# Reshaping an antibody against a DNA packaging protein

Our target is a QLRG-family DNA packaging protein from Negativicutes, or possibly one domain of it: MILEELKNYLRTDSNEDDPLIERLAEIADSYIRNSVSNYDEKMKNSDFVKLSDMAKLAIVAELYENRNDTKQQDYSFTIRSIIEQLKWSY

Our starting binder is an antibody Fv: VH: QVQLVQSGAEVKKPGASVKVSCKASGYTFTIYAIHWVRQAPGQGLEWMGRIYPRNGDTKYAPRLQDRVTMTRDTSTSTVYMELSSLRSEDTAVYYCARDSADGDSPFAVWGQGTTVTVSS VL: DVVMTQSPLSLPVTLGQPASISCKSSQSLFLKHLHDFLNWFQQRPGQSPRRLIYKASKRDSGVPDRFSGSGSGTDFTLKISRVEAEDVGVYYCMQDLYLPFTFGQGTRLEIK

Predicted complex (target, then binder):
């Protein structure tokens, strides 16, 4: 996923946060890969790829929108539900 | 045993290029990013960039992006860092380093370093 | 770039005494849902850096328990409860939240 696609999803016009947004995309990829066993095998399934991409965008958006929040919290129910589908439905 | 073994010391003239290798062993080469960090004599550490060996994807520090190229050879489990248009300020020890096993904390394993000297 | 500021830059310590190194970042390194993106490295004379602490407070494998990391957001501390002769070297903090990754200037620890 390229930076311009991420910025369009996040609705940001500025370059100020580009270093953070790119890093958040890396963090999201790592989180999903480490959360799902047999990730490389599952990536051969196009439905898994689409759902994984949706999860990455959702994680990046949640991390970005809450970047100034100082309290630790778990991901939203929606993100957690998608991760459970990636773990067990494929 | 996870190891990163780097190529030997190099002496270059200003304007030349240098290509340093970092050979990985003891783990699945394609899974973890390899980063490059340099240290000028008596100075601190500077992150140069990283490569994902799986697909060759790279990210470079903005200060260096016009002069640095990172590549990999999956058949030999080796990454390369090439720095062009060398200046005396590029004299440093160059390290490769791998991400942690969990993939969310960098620089868990380091190479031994490669000294590059740029002198006229 | 995120600026990482260490203090002190030079730290002479008597063997067996505690040591404390401060690291301050120009941006918060905490992300909701994850952790603080702050790491500590030790570089002994003539050696490659070695990771001591990651995620601000997690000790790396094989690192003695006299090393501890604390802090959150912009202010972080590395503590050595009882300095040993083998602890001589330079200590660096590093942030890995913002690209490019950036290091503190280093703190040189010496036995006085």
């Amino acid at each position: 996923m390229i930076l311009e696609e991420l910025k369009n999803y996040l609705r940001t016009d500025s370059n100020e946060d580009d270093p953070l947004i790119e890093r958040l995309a890396e963090i999201a990829d790592s989180y999903i890969r480490n959360s799902v066993s047999n990730y490389d095998e599952k990536m051969k399934n196009s439905d898994f790829v689409k759902l994984s991409d949706m999860a990455k965008l959702a994680i990046v958006a949640e991390l970005y929108e809450n970047r100034n929040d100082t309290k630790q919290q778990d991901y939203s129910f929606t993100i957690r539900s998608i991760i459970e589908q990636l773990k067990w439905s494929y | 045993q996870v190891q990163l073994v780097q190529s030997g010391a190099e002496v270059k003239k200003p304007g030349a290029s240098v290509k340093v290798s970092c050979k990985a062993s003891g783990y699945t080469f394609t899974i973890y990013a390899i980063h490059w960090v340099r240290q000028a004599p008596g100075q601190g550490l500077e992150w140069m960039g990283r490569i994902y060996p799986r697909n060759g994807d790279t990210k470079y520090a903005p200060r260096l992006q016009d002069r640095v190229t990172m590549t990999r050879d999956t058949s030999t489990s080796t990454v390369y860092m090439e720095l062009s248009s060398l200046r005396s300020e590029d004299t440093a020890v160059y390290y490769c380093a791998r991400d942690s096993a969990d993939g969310d904390s960098p620089f868990a394993v380091w190479g031994q370093g490669t000294t590059v000297t740029v002198s006229s | 770039d995120v600026v990482m500021t260490q203090s002190p830059l030079s730290l002479p310590v008597t063997l067996g005494q505690p040591a404390s190194i401060s690291c301050k970042s120009s941006q918060s390194l905490f992300l909701k849902h994850l952790h603080d993106f702050l790491n500590w490295f030790q570089q002994r004379p003539g050696q490659s850096p070695r990771r001591l602490i990651y995620k601000a407070s997690k000790r790396d494998s094989g690192v003695p328990d006299r090393f501890s990391g604390s802090g959150s957001g912009t202010d972080f501390t590395l503590k050595i409860s009882r300095v040993e002769a083998e602890d001589v070297g330079v200590y660096y903090c590093m942030q890995d939240l913002y690209l490019p990754f950036t290091f503190g200037q280093g703190t040189r620890l010496e036995i006085k």

The site has two parts. One is a helical face running from Pro19 to Asn34, with Asp40 nearby, where hydrophobic Leu20 and Ile27 lie among charged residues. The other runs from Leu63 into a largely polar loop, Arg67 to Tyr75.

Every structure and binding outcome here is computed, not measured. Numbering is sequential along each chain, and residues named without a heavy-chain or light-chain label belong to the target. We compare each trial with the best so far, the working design.

## Trial 1

We begin with heavy-chain G103Y and F107L and light-chain H33G, and predicted affinity holds about level. The CDR-H3 tyrosine lies against Ser30, Tyr31 and Asn34, while heavy-chain position 107 has no lasting contact either way. In CDR-L1, glycine gives up histidine's hydrogen bonds to Glu62 and the target loop. These effects may cancel, and we keep the starting design.

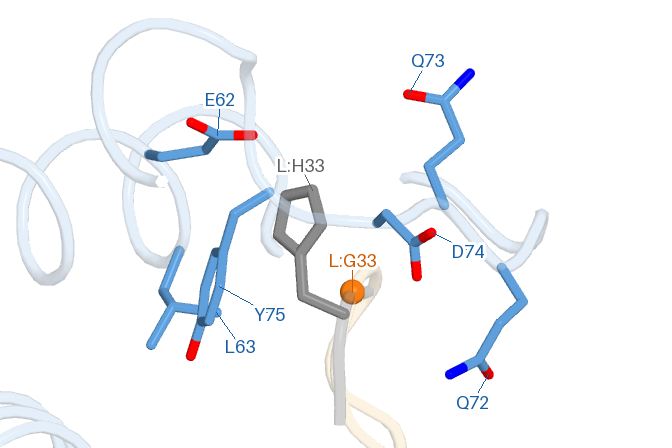
Light-chain H33G near Glu62 and Gln72 to Tyr75, with the old side chain gray, the new orange and target residues blue. Dashes in these pictures mark polar contacts in a single prediction; some don't hold up in repeat predictions, and the text doesn't count them.

## Trial 2

Heavy-chain R50Y with light-chain Y98W gives a predicted loss. The original CDR-H2 arginine forms a salt bridge with Glu26, and the CDR-L3 tyrosine rests on Leu20. Losing the charge pair may matter, but the variant cannot be placed reliably.

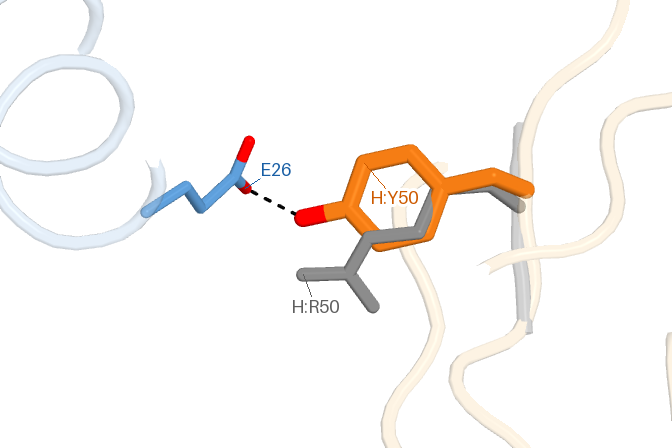
Heavy-chain R50Y beside Glu26.

## Trial 3

Heavy-chain I31P with light-chain L97T and Y98L comes out behind in the prediction. The CDR-H1 isoleucine only grazes Arg33, whereas both original light-chain residues cover Leu20. Smaller side chains may cover it less well, though their placement is uncertain.

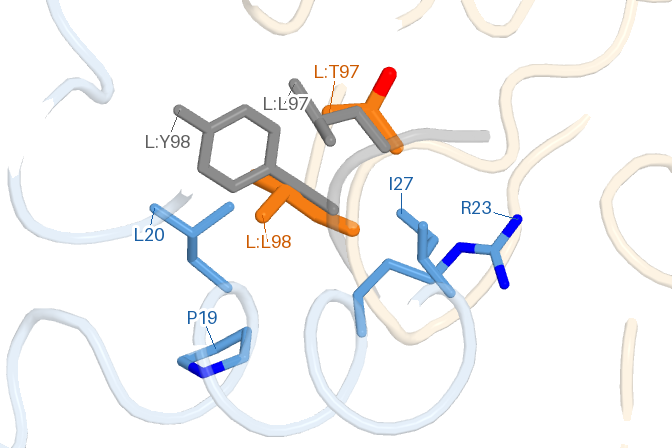
Light-chain Y98L and L97T near Pro19, Leu20 and Arg23.

## Trial 4

With heavy-chain D104P and light-chain L97D and Y98R, predicted affinity decreases. Proline replaces an aspartate that merely brushes Ser30, and Leu20's partners both become charged. No dependable structure emerges, but charges probably suit that hydrophobic spot poorly.

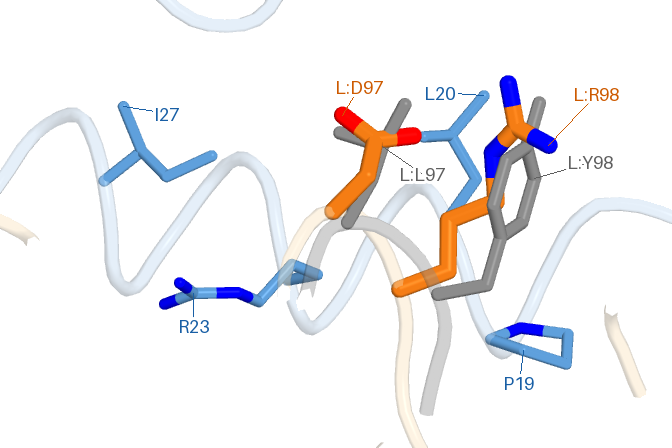
Light-chain L97D and Y98R, laid onto the working design's pose, near Leu20 and Arg23.

## Trial 5

Light-chain L31S, L34K and F37W make the antibody less likely to bind, by the model. The original side chains respectively skim Leu24, meet Leu63 and lean on Ile27. The new arrangement is unresolved, but serine and lysine plausibly weaken a hydrophobic cluster.

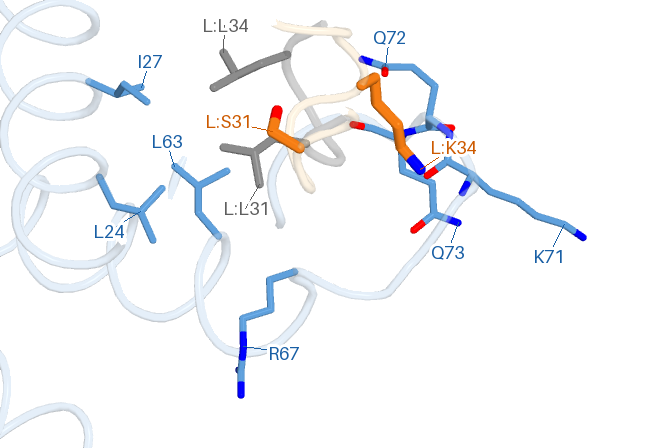
Light-chain L31S and L34K, laid onto the working design's pose, near Leu24, Ile27 and Leu63.

## Trial 6

Next come light-chain F30N and L97G, a predicted loss. They remove a ring lying along Thr70 to Gln72 and a leucine touching Leu20. Less buried surface could explain it, although the model settles on no clear complex.

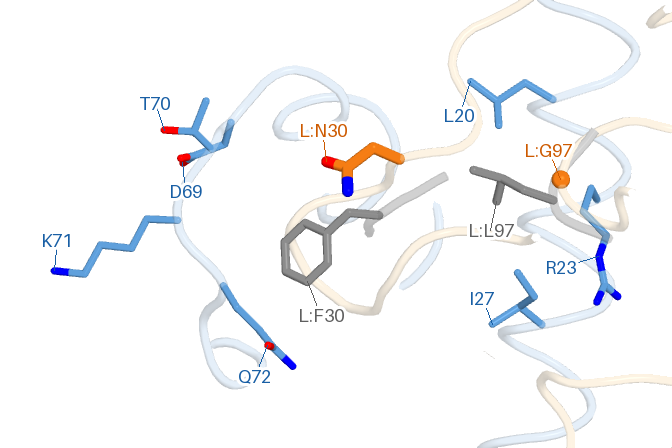
Light-chain F30N and L97G with Leu20 and Thr70 to Gln72.

## Trial 7

Heavy-chain D104S and light-chain D96P leave the prediction essentially unchanged. The serine only brushes Arg23. Proline loses aspartate's salt bridge to Arg23 but keeps the backbone hydrogen bond, and new backbone bonds to that arginine from heavy-chain Gly103 and light-chain Leu97 may compensate. We carry neither substitution forward.

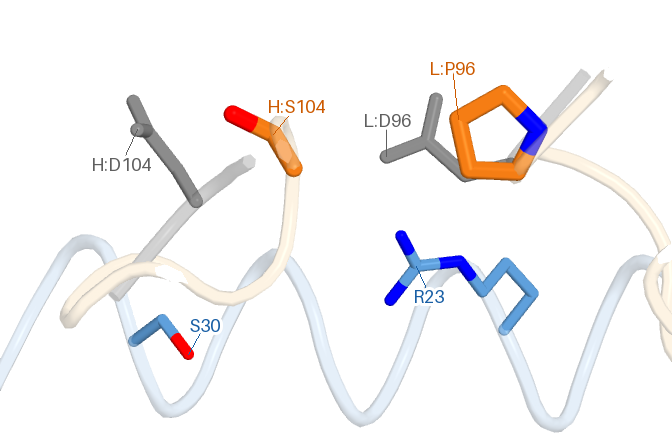
Light-chain D96P and heavy-chain D104S near Arg23 and Ser30.

## Trial 8

Heavy-chain G103Y with light-chain K32N gives a predicted gain. Tyrosine keeps glycine's backbone hydrogen bond to Ser30 and adds a ring against Ile27, Ser30 and Tyr31. Asparagine surrenders lysine's salt bridge to Asp69 but bonds to the Gln73 backbone. Elsewhere, heavy-chain Arg54 pairs with Asp40. Fuller coverage of the helix may help, though neither substitution is tested alone. Both enter the working design.

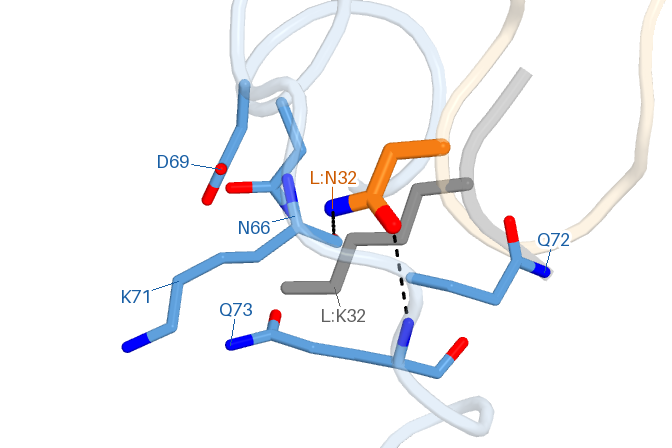
Light-chain K32N near Asn66, Asp69 and Gln73.

## Trial 9

With heavy-chain R54Y and A101E, predicted affinity stays about the same. Tyrosine rests on Arg33, removing a close approach of positive charges, but also the salt bridge to Asp40. The glutamate finds no stable partner, and heavy-chain Lys59 loses Glu22. It looks like an even trade, and the working design stands.

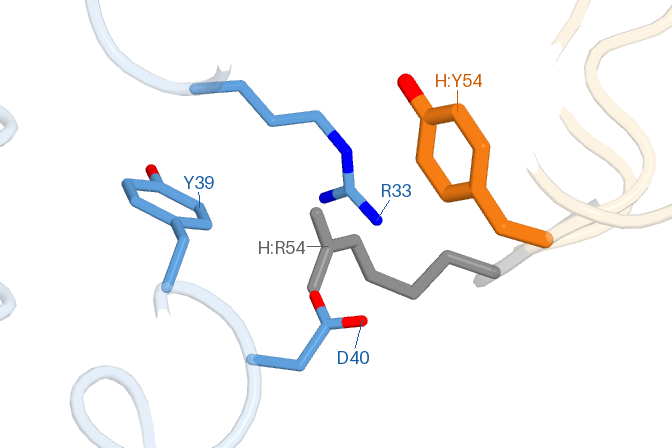
Heavy-chain R54Y near Arg33 and Asp40.

## Trial 10

Heavy-chain D104L with light-chain H33L and L34Y produces a large predicted gain. In CDR-H3, leucine reaches Ile27, where aspartate had no lasting contact. In CDR-L1, the new leucine lies along Gln72 to Tyr75 without histidine's hydrogen bonds. The tyrosine keeps the Leu63 contact, adds Ile27 and Tyr75, and hydrogen-bonds to Tyr75. Together they probably bury the hydrophobic patch around Ile27 more fully, and all three join the working design.

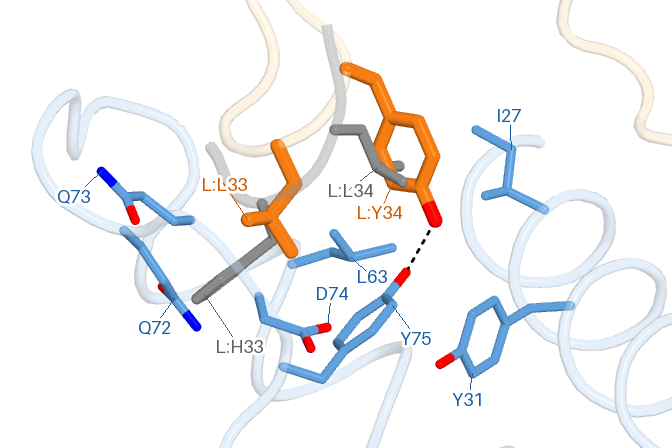
Light-chain H33L and L34Y with Ile27, Leu63 and Tyr75.

## Trial 11

Heavy-chain R50H with light-chain L97D and Y98I comes out far behind in the prediction. The replaced residues hold Glu26, Leu20 and Pro19. We have no trustworthy new geometry, but a mostly neutral histidine and a carboxylate beside Leu20 seem poor replacements.

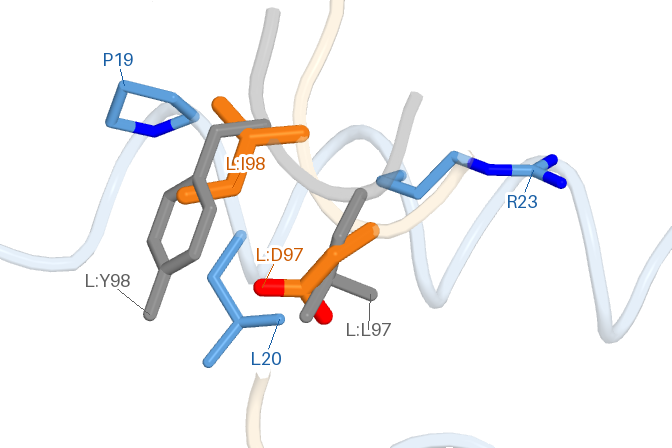
Light-chain Y98I and L97D near Pro19 and Leu20.

## Trial 12

After light-chain N32I, F37L and Y98F, predicted affinity decreases sharply. Isoleucine still touches the target loop but loses asparagine's hydrogen bonds with Arg67 and Gln72. Leucine falls short of Ile27, and phenylalanine keeps Leu20 but not Pro19. Heavy-chain hydrogen bonds to the helix also disappear, so the cause may be shared.

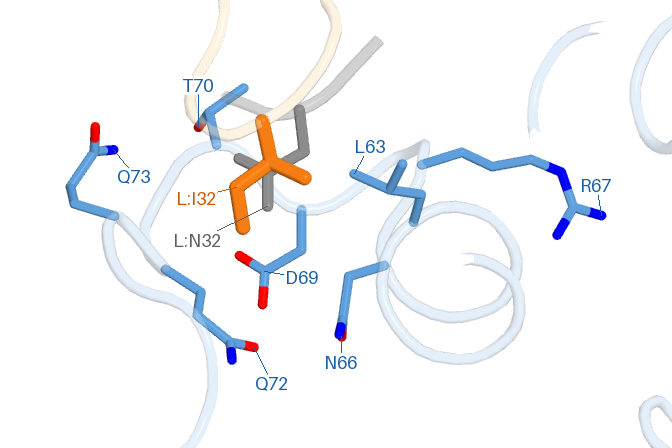
Light-chain N32I near Leu63, Asn66, Arg67 and Gln72.

## Trial 13

Heavy-chain R54Y and A101E return, now with light-chain H35G, and the antibody is more likely to bind, by the model. Tyrosine sits against Asp40, giving up the salt bridge and removing the like charge near Arg33. Heavy-chain Leu104 gains contact with Arg23. The glutamate only skims Asn34, and light-chain position 35 has no stable contact before or after.

The heavy-chain pair made little difference in trial 9, so the glycine or the changed surroundings may matter, but the contacts cannot tell us which. We take all three into the working design.

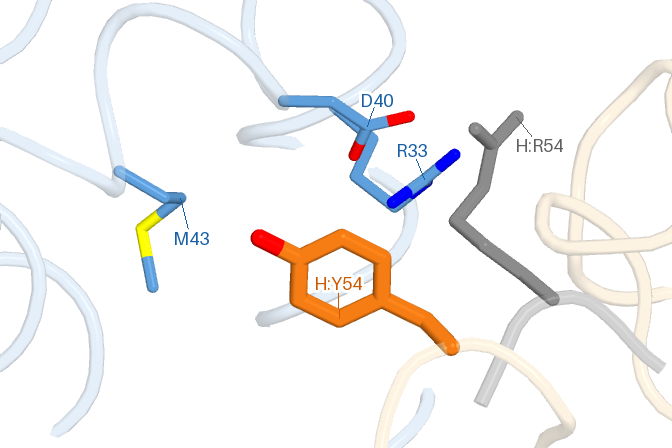
Heavy-chain R54Y near Arg33, Asp40 and Met43.

## Trial 14

Heavy-chain I31A with light-chain Y34L and D96G brings a large predicted loss. Leucine retains Ile27 and Leu63 but loses Tyr75, glycine drops the Arg23 salt bridge, and alanine sheds only glancing contacts. Since trial 7 tolerates losing that bridge, the missing tyrosine is a reasonable suspect, as is glycine's flexibility.

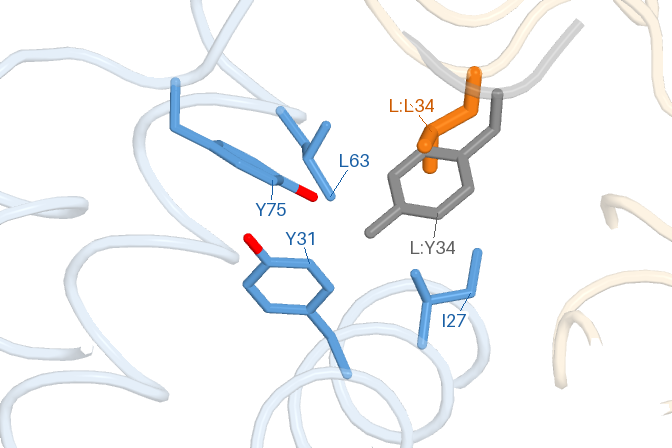
Light-chain Y34L with Ile27, Leu63 and Tyr75.

## Trial 15

With heavy-chain Y52D and light-chain L31W and D96W, predicted affinity decreases steeply. The outgoing tyrosine has no regular contact, but the leucine fits against Leu24 and Arg67, and the aspartate pairs with Arg23. Tryptophans may crowd these places, though the model offers no reliable fit to check.

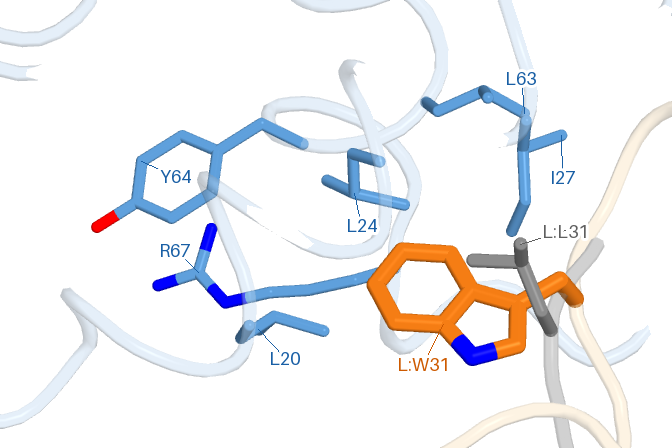
Light-chain L31W near Leu24, Leu63 and Arg67.

## Trial 16

Heavy-chain D102H with light-chain F30H and L31E is far less likely to bind, by the model. In the working design, the aspartate makes backbone hydrogen bonds with Ser30 and Asn34, and the phenylalanine meets Thr70. The variant's position is uncertain, but replacing leucine with a charge beside Leu24 is probably costly.

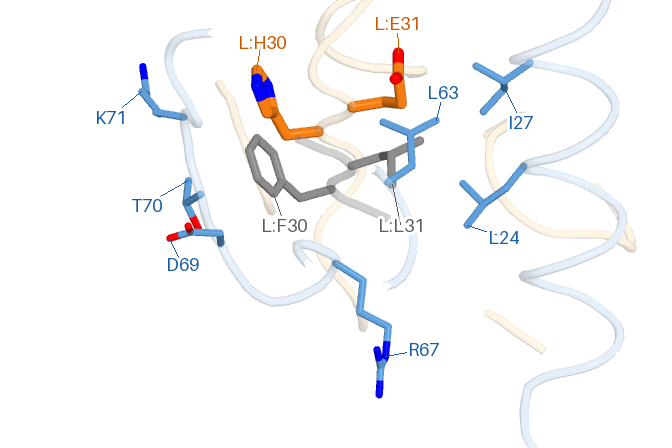
Light-chain L31E and F30H near Leu24, Arg67 and Thr70.

## Trial 17

Heavy-chain Y103F with light-chain F30R and L33G gives a predicted loss. The new phenylalanine preserves contact with Arg33 and Asn34. Arginine, however, loses Thr70, and glycine all but abandons Gln72 to Tyr75. A looser hold on the loop seems the likelier cause.

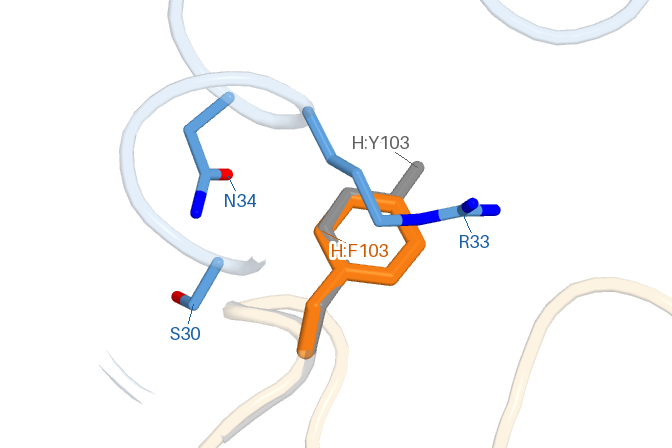
Heavy-chain Y103F beside Ser30, Arg33 and Asn34.

## Trial 18

Heavy-chain I31D and L104Y with light-chain L99Y come out behind in the prediction. The aspartate has no stable partner, and the heavy-chain tyrosine keeps Ile27 and Ser30 but loses Arg23. The light-chain tyrosine exchanges a backbone hydrogen bond with Pro19 for a bond to Glu26. Leucines may simply fit better, though the contacts leave this open.

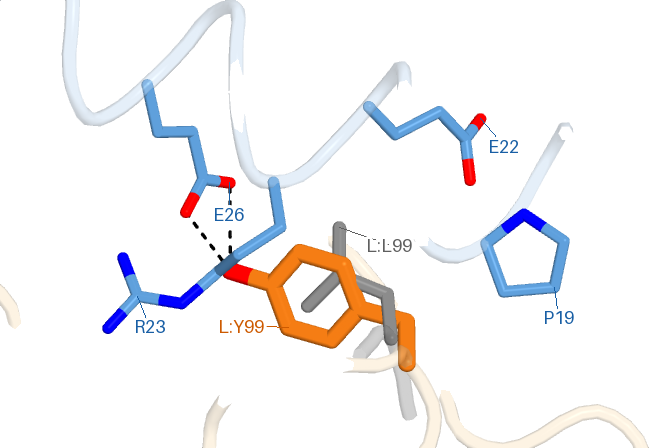
Light-chain L99Y near Pro19, Arg23 and Glu26.

## What this target wants

The best design is that of trial 13, far ahead of the start in the prediction. It carries heavy-chain R54Y, A101E, G103Y and D104L, with light-chain K32N, H33L, L34Y and H35G, and its interface is modelled with confidence.

Here is its sequence: VH: QVQLVQSGAEVKKPGASVKVSCKASGYTFTIYAIHWVRQAPGQGLEWMGRIYPYNGDTKYAPRLQDRVTMTRDTSTSTVYMELSSLRSEDTAVYYCARDSEDYLSPFAVWGQGTTVTVSS VL: DVVMTQSPLSLPVTLGQPASISCKSSQSLFLNLYGDFLNWFQQRPGQSPRRLIYKASKRDSGVPDRFSGSGSGTDFTLKISRVEAEDVGVYYCMQDLYLPFTFGQGTRLEIK

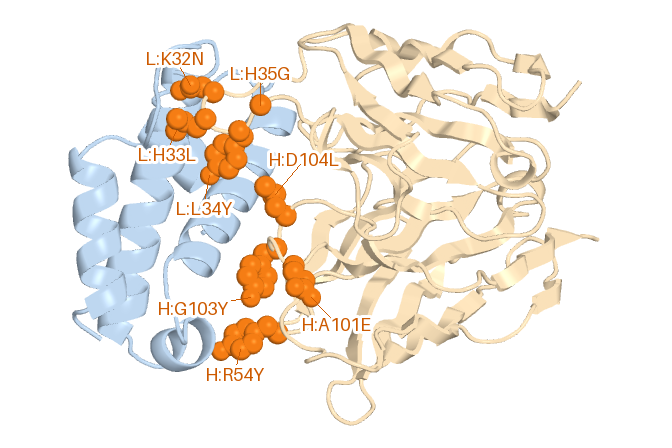
The final complex, with the target pale blue, the binder pale orange and side chains that differ from the start as orange spheres.

The substitutions come in groups, so preferences at single positions are inferences. At the centre, the predictions favor hydrophobic cover over Leu24, Ile27 and Leu63, supplied by heavy-chain Leu104 and light-chain Leu31, Phe37 and Tyr34, the last also hydrogen-bonding to the target's Tyr75. Along the helix, they favor a ring at heavy-chain 103 and bulky, uncharged side chains at light-chain 97 and 98 over Leu20.

Around that core, they favor heavy-chain Arg50 opposite Glu26, with light-chain Phe30 and Leu33 lining the target loop and light-chain Asn32 hydrogen-bonding to it. Some salt bridges, including those to Asp40 and Asp69, appear expendable. The predictions go against designs that put charges beside Leu20 or Leu24, trim the side chains reaching Ile27 and Tyr75, or bring tryptophans into these light-chain contacts.